Shaping a nanobody against a BrnT family toxin

The target, a BrnT family toxin from Actinomycetes, or possibly one domain of it: MELKWTDKNEAHIARHGVSPAEVEQALSGRPLVFLHGREHTIIAQGTTYAGRYLTIVLTESIDGSFYVVTARDMTLRELKTFRKKKQ

The starting nanobody: QWQLVESGGGLVQAGGSLRLSCTASGFTVSKHNTGWYRQTAGNEREWVAFIASRGNTLYADSVKGRFTISRDNAKNTVYLQMNSLKPEDTAVYYCAAMPFGGGDYDGDSSIYWGQGTPVTVSS

Computed backbone of the complex, before any changes:
């Protein structure tokens, strides 16, 4: 099971300074928190190898993969909540 | 209100199989993202497997190809089929219902956990 990457979503997250590799790192690392997002999206929150805290939004694709809708740095509010949940 | 009850844990030899079950009450499993986590002594709980609303699944790298998450909506139950078990899979396994964030939310951001079911894999 893998993430679905396209030129469109790679370009979109690049506007936040995020690479597909960083998203893959955050989803492979610990701690990793999943939240229920708007309109059936999934919010994943994790940390890259360099210590960068990311919020990642996924949707289910018909082929069984997950499409990366966006990825960005966590807000300060998100980070405070993330640190509490990882314990 | 919300309850998750795990079952199916036990002692098994390496290479063996177990199927864990998680029956939910107070909510509908197909309307929430659900999954399995596990915890070894002295460590944080780690995510194992995840099943989303439409049924797409995602697995931790350490269990891909060996574990399968599924659900039975009529029984309001989520399963974890664990094959080719290894000693490093030894842990207490928890079923979890993930809280809402950033959207449709009733004010609770805590993950709802079951009591856990211990799994021991001997070599």
């Amino acid at each position: 099971m893998e993430l679905k990457w396209t030129d469109k979503n790679e370009a979109h997250i690049a506007r936040h300074g995020v690479s597909p590799a960083e998203v893959e790192q955050a989803l492979s690392g610990r701690p990793l928190v999943f939240l229920h997002g708007r309109e059936h999206t999934i919010i994943a929150q994790g940390t890259t190898y360099a210590g960068r805290y990311l919020t990642i939004v996924l949707t289910e694709s018909i082929d069984g993969s997950f499409y990366v809708v966006t990825a960005r740095d966590m807000t300060l509010r998100e980070l405070k909540t993330f640190r509490k949940k990882k314990q | 209100q919300w309850q998750l009850v795990e079952s199916g844990g036990g002692l098994v030899q390496a290479g063996g199989s177990l199927r864990l079950s998680c029956t939910a009450s107070g909510f509908t499993v197909s309307k929430h993202n659900t999954g399995w986590y596990r915890q070894t002594a002295g460590n944080e709980r780690e995510w194992v497997a995840f099943i989303a609303s439409r049924g797409n699944t995602l697995y931790a790298d350490s269990v891909k190809g060996r574990f399968t998450i599924s659900r039975d909506n009529a029984k309001n139950t989520v399963y974890l089929q664990m094959n080719s078990l290894k000693p490093e899979d030894t842990a207490v396994y928890y079923c979890a219902a993930m809280p809402f964030g950033g959207g449709d939310y009733d004010g609770d951001s805590s993950i709802y956990w079951g009591q856990g079911t211990p799994v021991t894999v001997s070599s």

Every structure and outcome here is computed, not measured. Numbering runs sequentially along each chain, and residues are the binder's unless marked as the target's.

The site centres on target strands bearing Phe34, Leu35, His36, Ile42, Glu60 and Phe66. The binder's CDR2 loop gathers around target Glu60 and Phe66, CDR3 runs along target Leu35 and His36, and framework Trp47 covers target Leu32 and Phe34. Each variant is built on, and compared with, the current lead, initially the starting nanobody.

Q: Ala52 touches target Glu60 and Phe66, Arg54 target Glu60, and Pro99 target Leu35 and His36. Would you expect p.Ala52Thr/p.Arg54Lys/p.Pro99Asp to loosen the binder's hold?

A: Yes, the predicted hold loosens. No reliable pose emerges, and the three swaps cannot be judged separately.

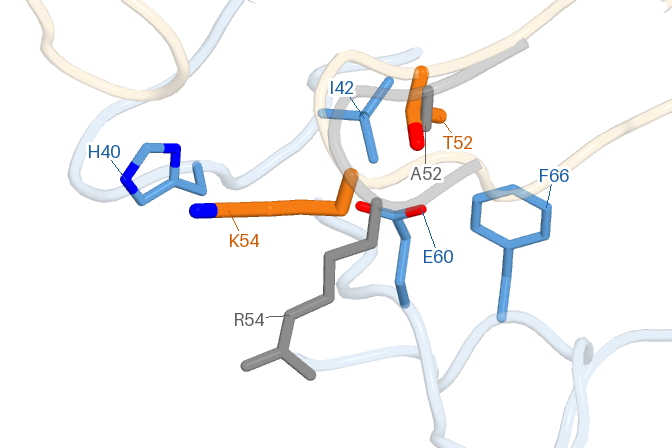
Swaps p.Arg54Lys/p.Ala52Thr overlaid on the earlier pose near target Glu60 and Phe66, with old side chains gray, new ones orange and target residues blue. Each close-up shows one of several predicted models, with close polar atoms joined by dashes; only those that persist from model to model count as bonds in the text.

Q: Asn56 hydrogen-bonds to target Glu60 and the backbone of target Ser61 and Ser65. Would you expect p.Asn56Ser to destabilise the complex?

A: Yes, the modelled complex is destabilised, its arrangement uncertain. Serine is probably too short to maintain that network.

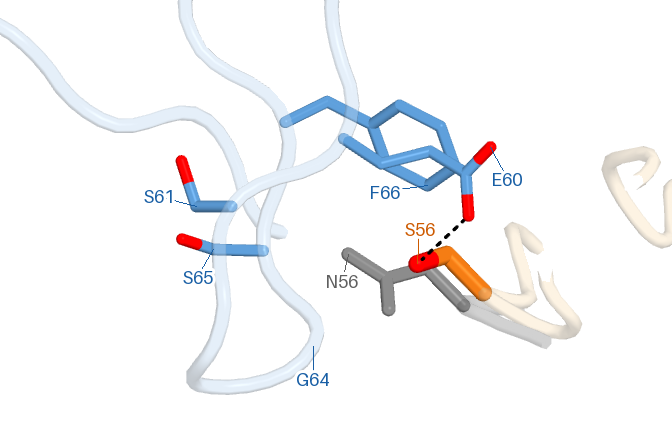
Swap p.Asn56Ser beside target Glu60, Ser61 and Ser65.

Q: Arg54 rests against target Glu60 and bonds to it through its own backbone. What would you expect from p.Arg54Trp?

A: Expect weaker binding, with no dependable pose. Losing a positive charge beside the acid may be the cost.

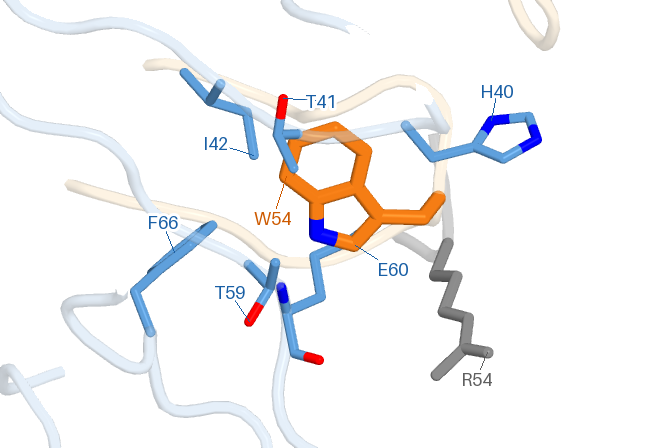
Swap p.Arg54Trp overlaid on the earlier pose near target His40 and Glu60.

Q: Asn33 hydrogen-bonds to target His36, while Ala52 and Arg54 meet target Glu60. Would p.Asn33Tyr/p.Ala52Ser/p.Arg54Lys loosen the hold?

A: Yes, the computed hold loosens, and placement becomes unclear. Tyrosine might crowd the site, but its effect is not isolated.

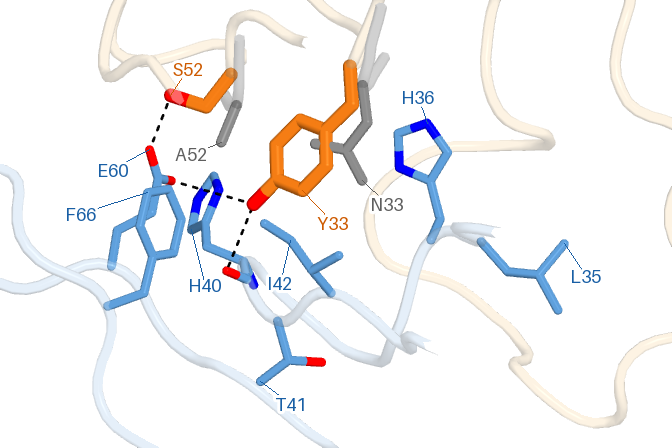
Swaps p.Asn33Tyr/p.Ala52Ser near target His36, Ile42 and Glu60.

Q: Arg54 meets target Glu60, and Pro99 lies on target Leu35. Would p.Arg54Asn/p.Pro99Gly destabilise the complex?

A: Yes, destabilisation is predicted, without a trustworthy pose. Lost charge, a floppier CDR3 or both could be responsible.

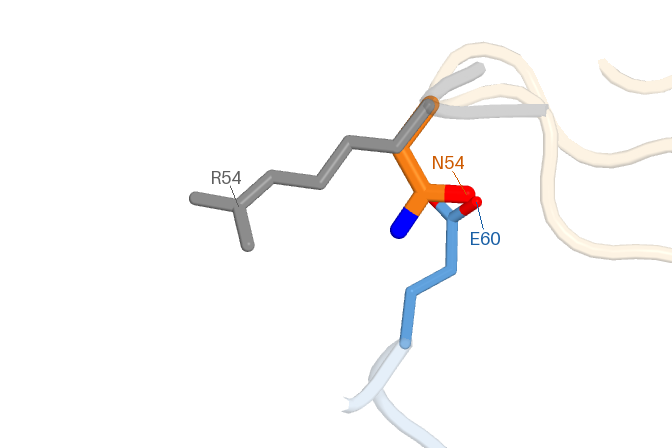
Swap p.Arg54Asn overlaid on the earlier pose beside target Glu60.

Q: Phe50 nestles among target Phe34, Ile42 and Phe66. What would you expect from p.Phe50Ser?

A: Expect weaker binding. The pose is uncertain, but small, polar serine presumably leaves this hydrophobic patch poorly covered.

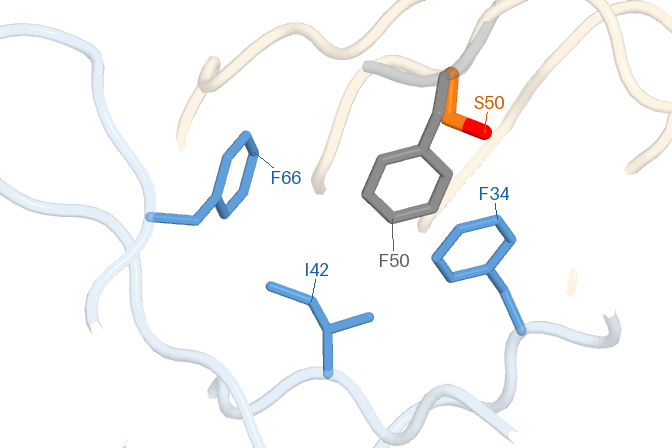
Swap p.Phe50Ser overlaid on the earlier pose near target Phe34, Ile42 and Phe66.

Q: Gly101 shares a backbone hydrogen bond with target His36, and Asp106 has no regular partner. Would p.Gly101Ser/p.Asp106Tyr loosen the hold?

A: No, the predicted hold tightens, and this becomes the current lead. Ser101 only grazes target His36, but Tyr106 lies against target Arg77 and Glu78 and hydrogen-bonds to their backbone. Glu44 also reaches target Lys86, and Gly103 target Arg38. The broader footprint may explain the gain, though neither swap earns sole credit.

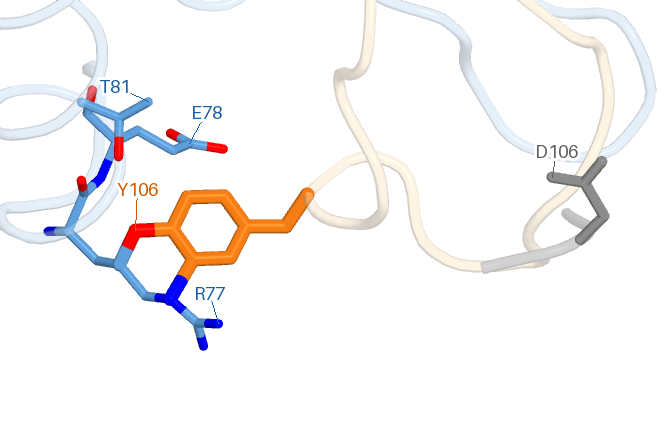
Swap p.Asp106Tyr near target Arg77, Glu78 and Thr81, with the old binder overlaid on the new pose.

Q: Arg54 still sits against target Glu60. Would p.Arg54Asp destabilise the complex?

A: Yes, the modelled complex is greatly destabilised and has no clear pose. The two neighbouring acids probably repel.

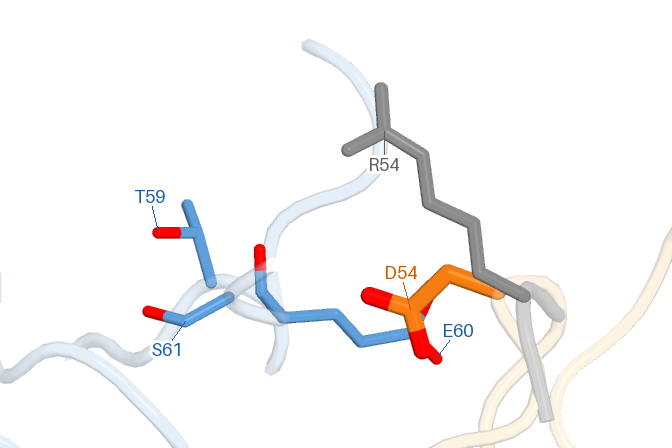
Swap p.Arg54Asp overlaid on the earlier pose beside target Glu60.

Q: Leu58 touches target Phe34 and Phe66. What would you expect from p.Leu58Val?

A: Expect much stronger binding; the swap is kept. Val58 touches target Met1 and Phe66, and the binder shifts, giving His32, Asn33 and Pro99 contacts with target His36. The benefit may come from that repositioning more than from valine's own packing.

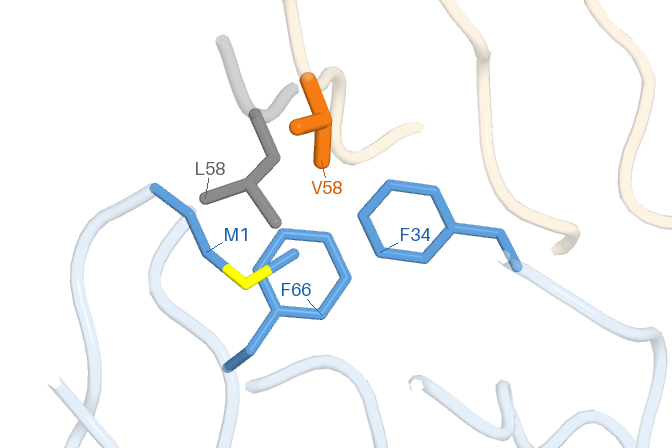
Swap p.Leu58Val beside target Met1, Phe34 and Phe66.

Q: Phe100 leans on target His36. Would p.Phe100Tyr loosen the hold?

A: Yes, the predicted hold loosens sharply. With no reliable pose, contacts cannot explain why one hydroxyl costs so much.

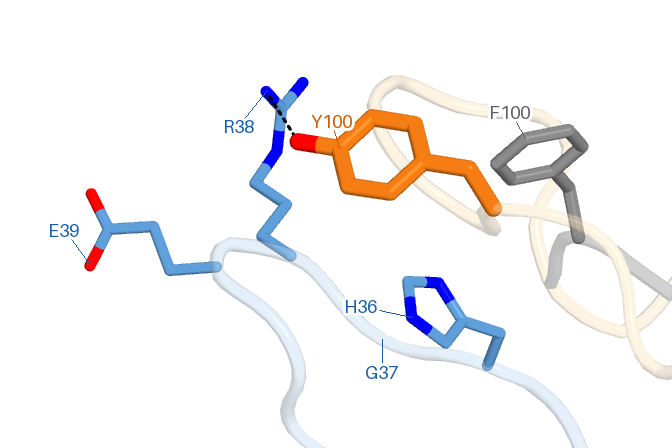
Swap p.Phe100Tyr near target His36, Gly37 and Arg38.

Q: Ser53 touches target His40, and its backbone bonds to target Glu60. Would p.Ser53Ile destabilise the complex?

A: Yes, severe destabilisation is predicted, with the pose unresolved. A branched side chain may fit poorly in this particular lead.

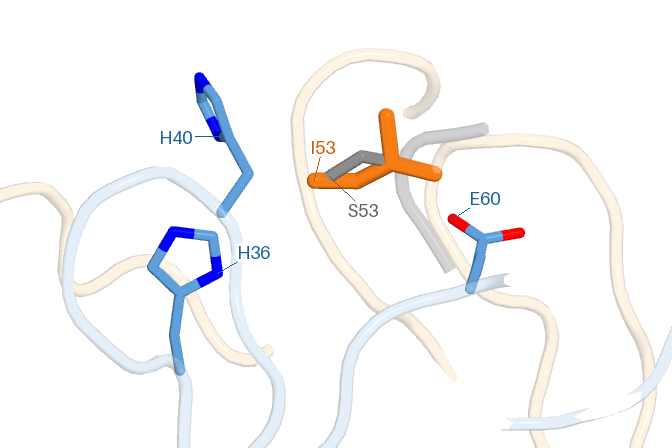
Swap p.Ser53Ile near target His36, His40 and Glu60.

Q: Val58 contacts target Met1 and Phe66. What would you expect from p.Val58Met?

A: Expect weaker binding. Methionine additionally reaches target Glu2 and Phe34, but the binder shifts, and His32 and Asn33 lose contacts with target His36. Those distant losses may outweigh the local gain.

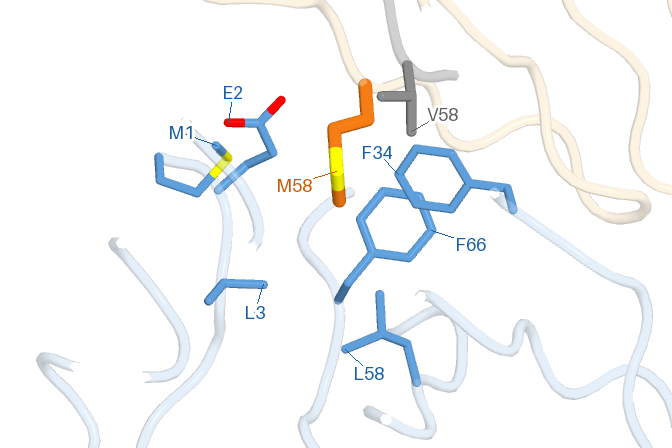
Swap p.Val58Met among target Met1, Glu2, Phe34 and Phe66.

Q: Ser53 meets target His40 and Glu60, Phe100 meets target His36, and Ile111 has no lasting target contact. Would p.Ser53Ile/p.Phe100Tyr/p.Ile111His loosen the hold?

A: No, the computed hold tightens, and all three swaps carry forward. Ile53 and Tyr100 keep the same partners, and His111 gains none. Elsewhere, Tyr105 gains target Val33. Two swaps that each hurt alone thus succeed in this combination, for reasons the contacts do not reveal.

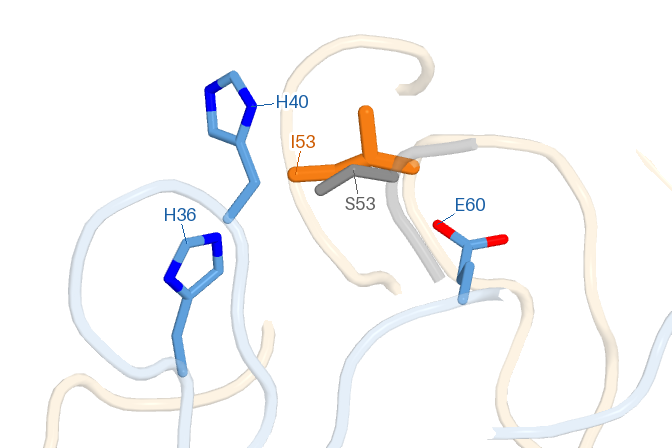
Swap p.Ser53Ile beside target His36, His40 and Glu60.

Q: Met98 fits among target Phe34, Leu35, His36 and Ile42. Would p.Met98Tyr destabilise the complex?

A: Yes, the modelled complex is much less stable and lacks a convincing pose. A rigid ring probably cannot follow the contours that flexible methionine does.

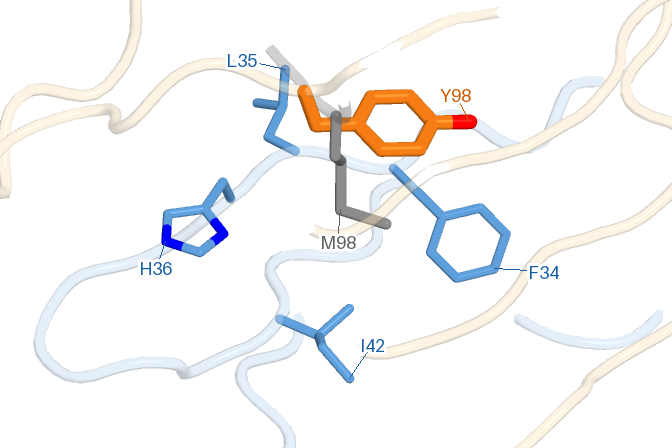
Swap p.Met98Tyr among target Phe34, Leu35, His36 and Ile42.

Q: Pro99 lies on target Leu35 and pairs backbones with target His36. What would you expect from p.Pro99Leu?

A: Expect far weaker binding. Leu99 merely brushes target His36, the binder shifts, and Ser101 loses its backbone bond to that histidine. Proline likely holds the loop in shape for pairing.

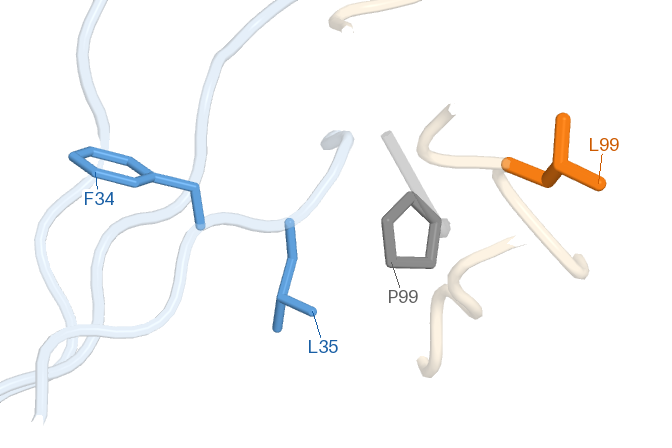
Swap p.Pro99Leu beside target Phe34 and Leu35.

Q: The Gly55 backbone bonds to target Glu60, and Tyr105 covers target Val33, Leu35, Thr81 and Lys85. Would p.Gly55Arg/p.Tyr105Ile loosen the hold?

A: Yes, the predicted hold loosens. Arg55 keeps the bond, whereas Ile105 makes no persistent contact. Lost aromatic packing is a plausible cause, though arginine may contribute.

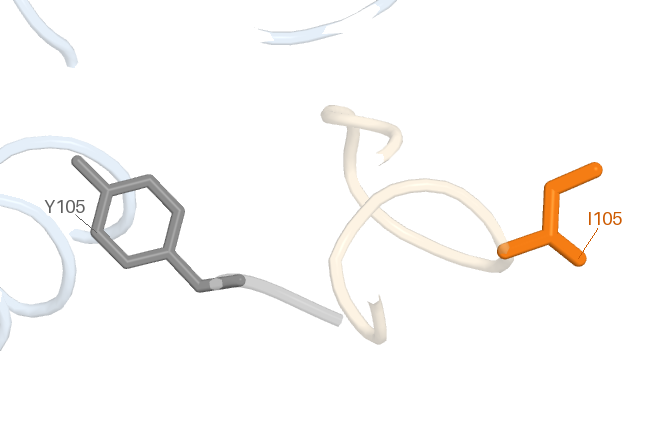
Swap p.Tyr105Ile, with the old binder overlaid on the new pose and no target residue near enough to draw.

Q: Phe50 touches target Phe34, Ile53 target His40 and Glu60, and Pro99 target Leu35 and His36. Would p.Phe50Met/p.Ile53Arg/p.Pro99Val destabilise the complex?

A: Yes, computed stability falls steeply, leaving no credible pose. Other swaps at 50 and 99 also hurt, but blame cannot be apportioned here.

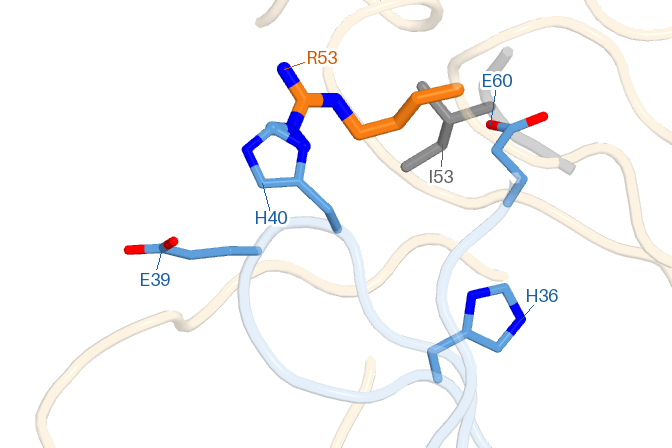
Swap p.Ile53Arg near target Glu39, His40 and Glu60.

Q: Val58 now touches target Met1, Phe34 and Phe66. What would you expect from p.Val58Met in the current lead?

A: Expect stronger binding this time; the swap is kept. Met58 contacts target Glu2, Phe34 and Phe66, while Phe50 and Ala52 gain target Phe66, although Ile53 loses contacts. Asn33 now gains the backbone bond to target His36 that this swap previously cost it, suggesting that the intervening changes let methionine fit.

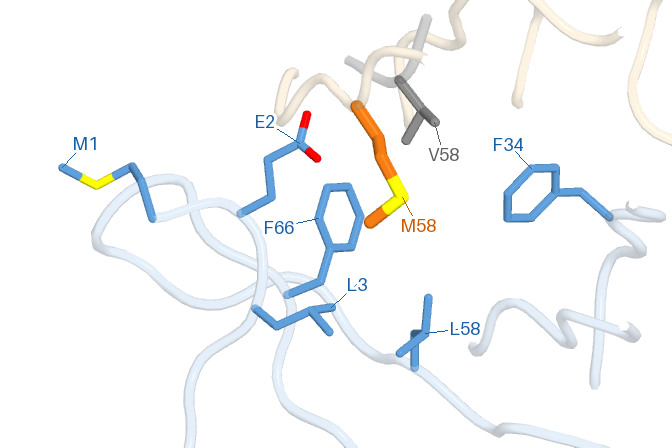
Swap p.Val58Met beside target Glu2, Phe34 and Phe66.

Q: Lys31 has no steady partner, Ile53 only skims the target, and Met58 contacts target Glu2, Phe34 and Phe66. Would p.Lys31Arg/p.Ile53Arg/p.Met58Leu loosen the hold?

A: Yes, the predicted hold loosens greatly. Arg31 remains unengaged, Arg53 hydrogen-bonds to target His40 and Glu60, and Leu58 touches target Met1, Phe34 and Phe66. Ser101 loses target Leu35, but the contacts hardly explain so large a drop.

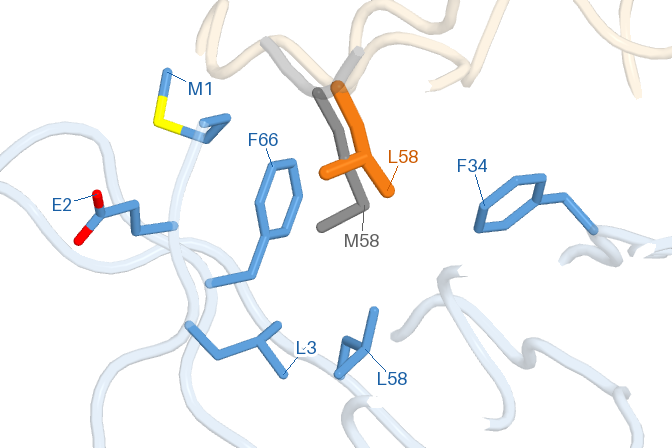
Swap p.Met58Leu among target Met1, Glu2, Phe34 and Phe66.

The best design carries p.Ser53Ile/p.Leu58Met/p.Phe100Tyr/p.Gly101Ser/p.Asp106Tyr/p.Ile111His. It has a confidently modelled interface and is predicted to bind far better than the start.

Its sequence: QWQLVESGGGLVQAGGSLRLSCTASGFTVSKHNTGWYRQTAGNEREWVAFIAIRGNTMYADSVKGRFTISRDNAKNTVYLQMNSLKPEDTAVYYCAAMPYSGGDYYGDSSHYWGQGTPVTVSS

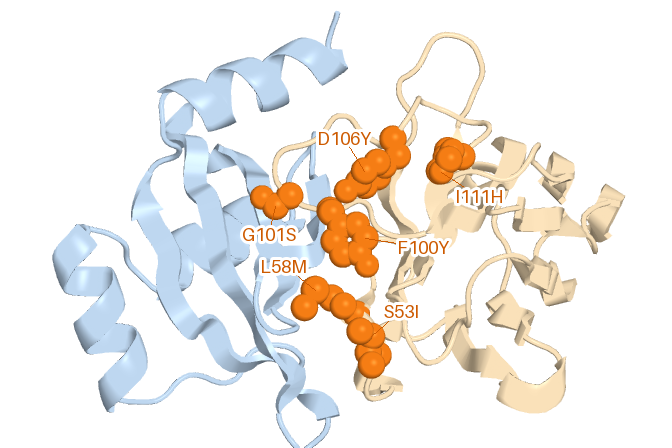
The whole final complex, with the target pale blue, the binder pale orange and side chains that differ from the start as orange spheres.

What, then, does this target want? The predictions favor hydrophobic cover for target Phe34, Ile42 and Phe66, supplied by aromatic Trp47 and Phe50 and flexible Met98. Position 58 suits valine or methionine, depending on the rest of the binder. Around target Glu60, they favor backbone hydrogen bonds from residues 54 to 56, with arginine at 54 and asparagine at 56. Along target Leu35 and His36, they favor rigid Pro99 and its backbone pairing, supported by Asn33, Tyr100, Ser101 and aromatic Tyr105. Salt bridges from Glu46 to target Arg30 and from Lys64 to target Glu2 line the rim.

The predictions argue against serine at 50 or 56, aspartate or tryptophan at 54, tyrosine at 98 and leucine at 99. Ile53 and Tyr100 are favored as a set with His111, and neither is favored when introduced alone.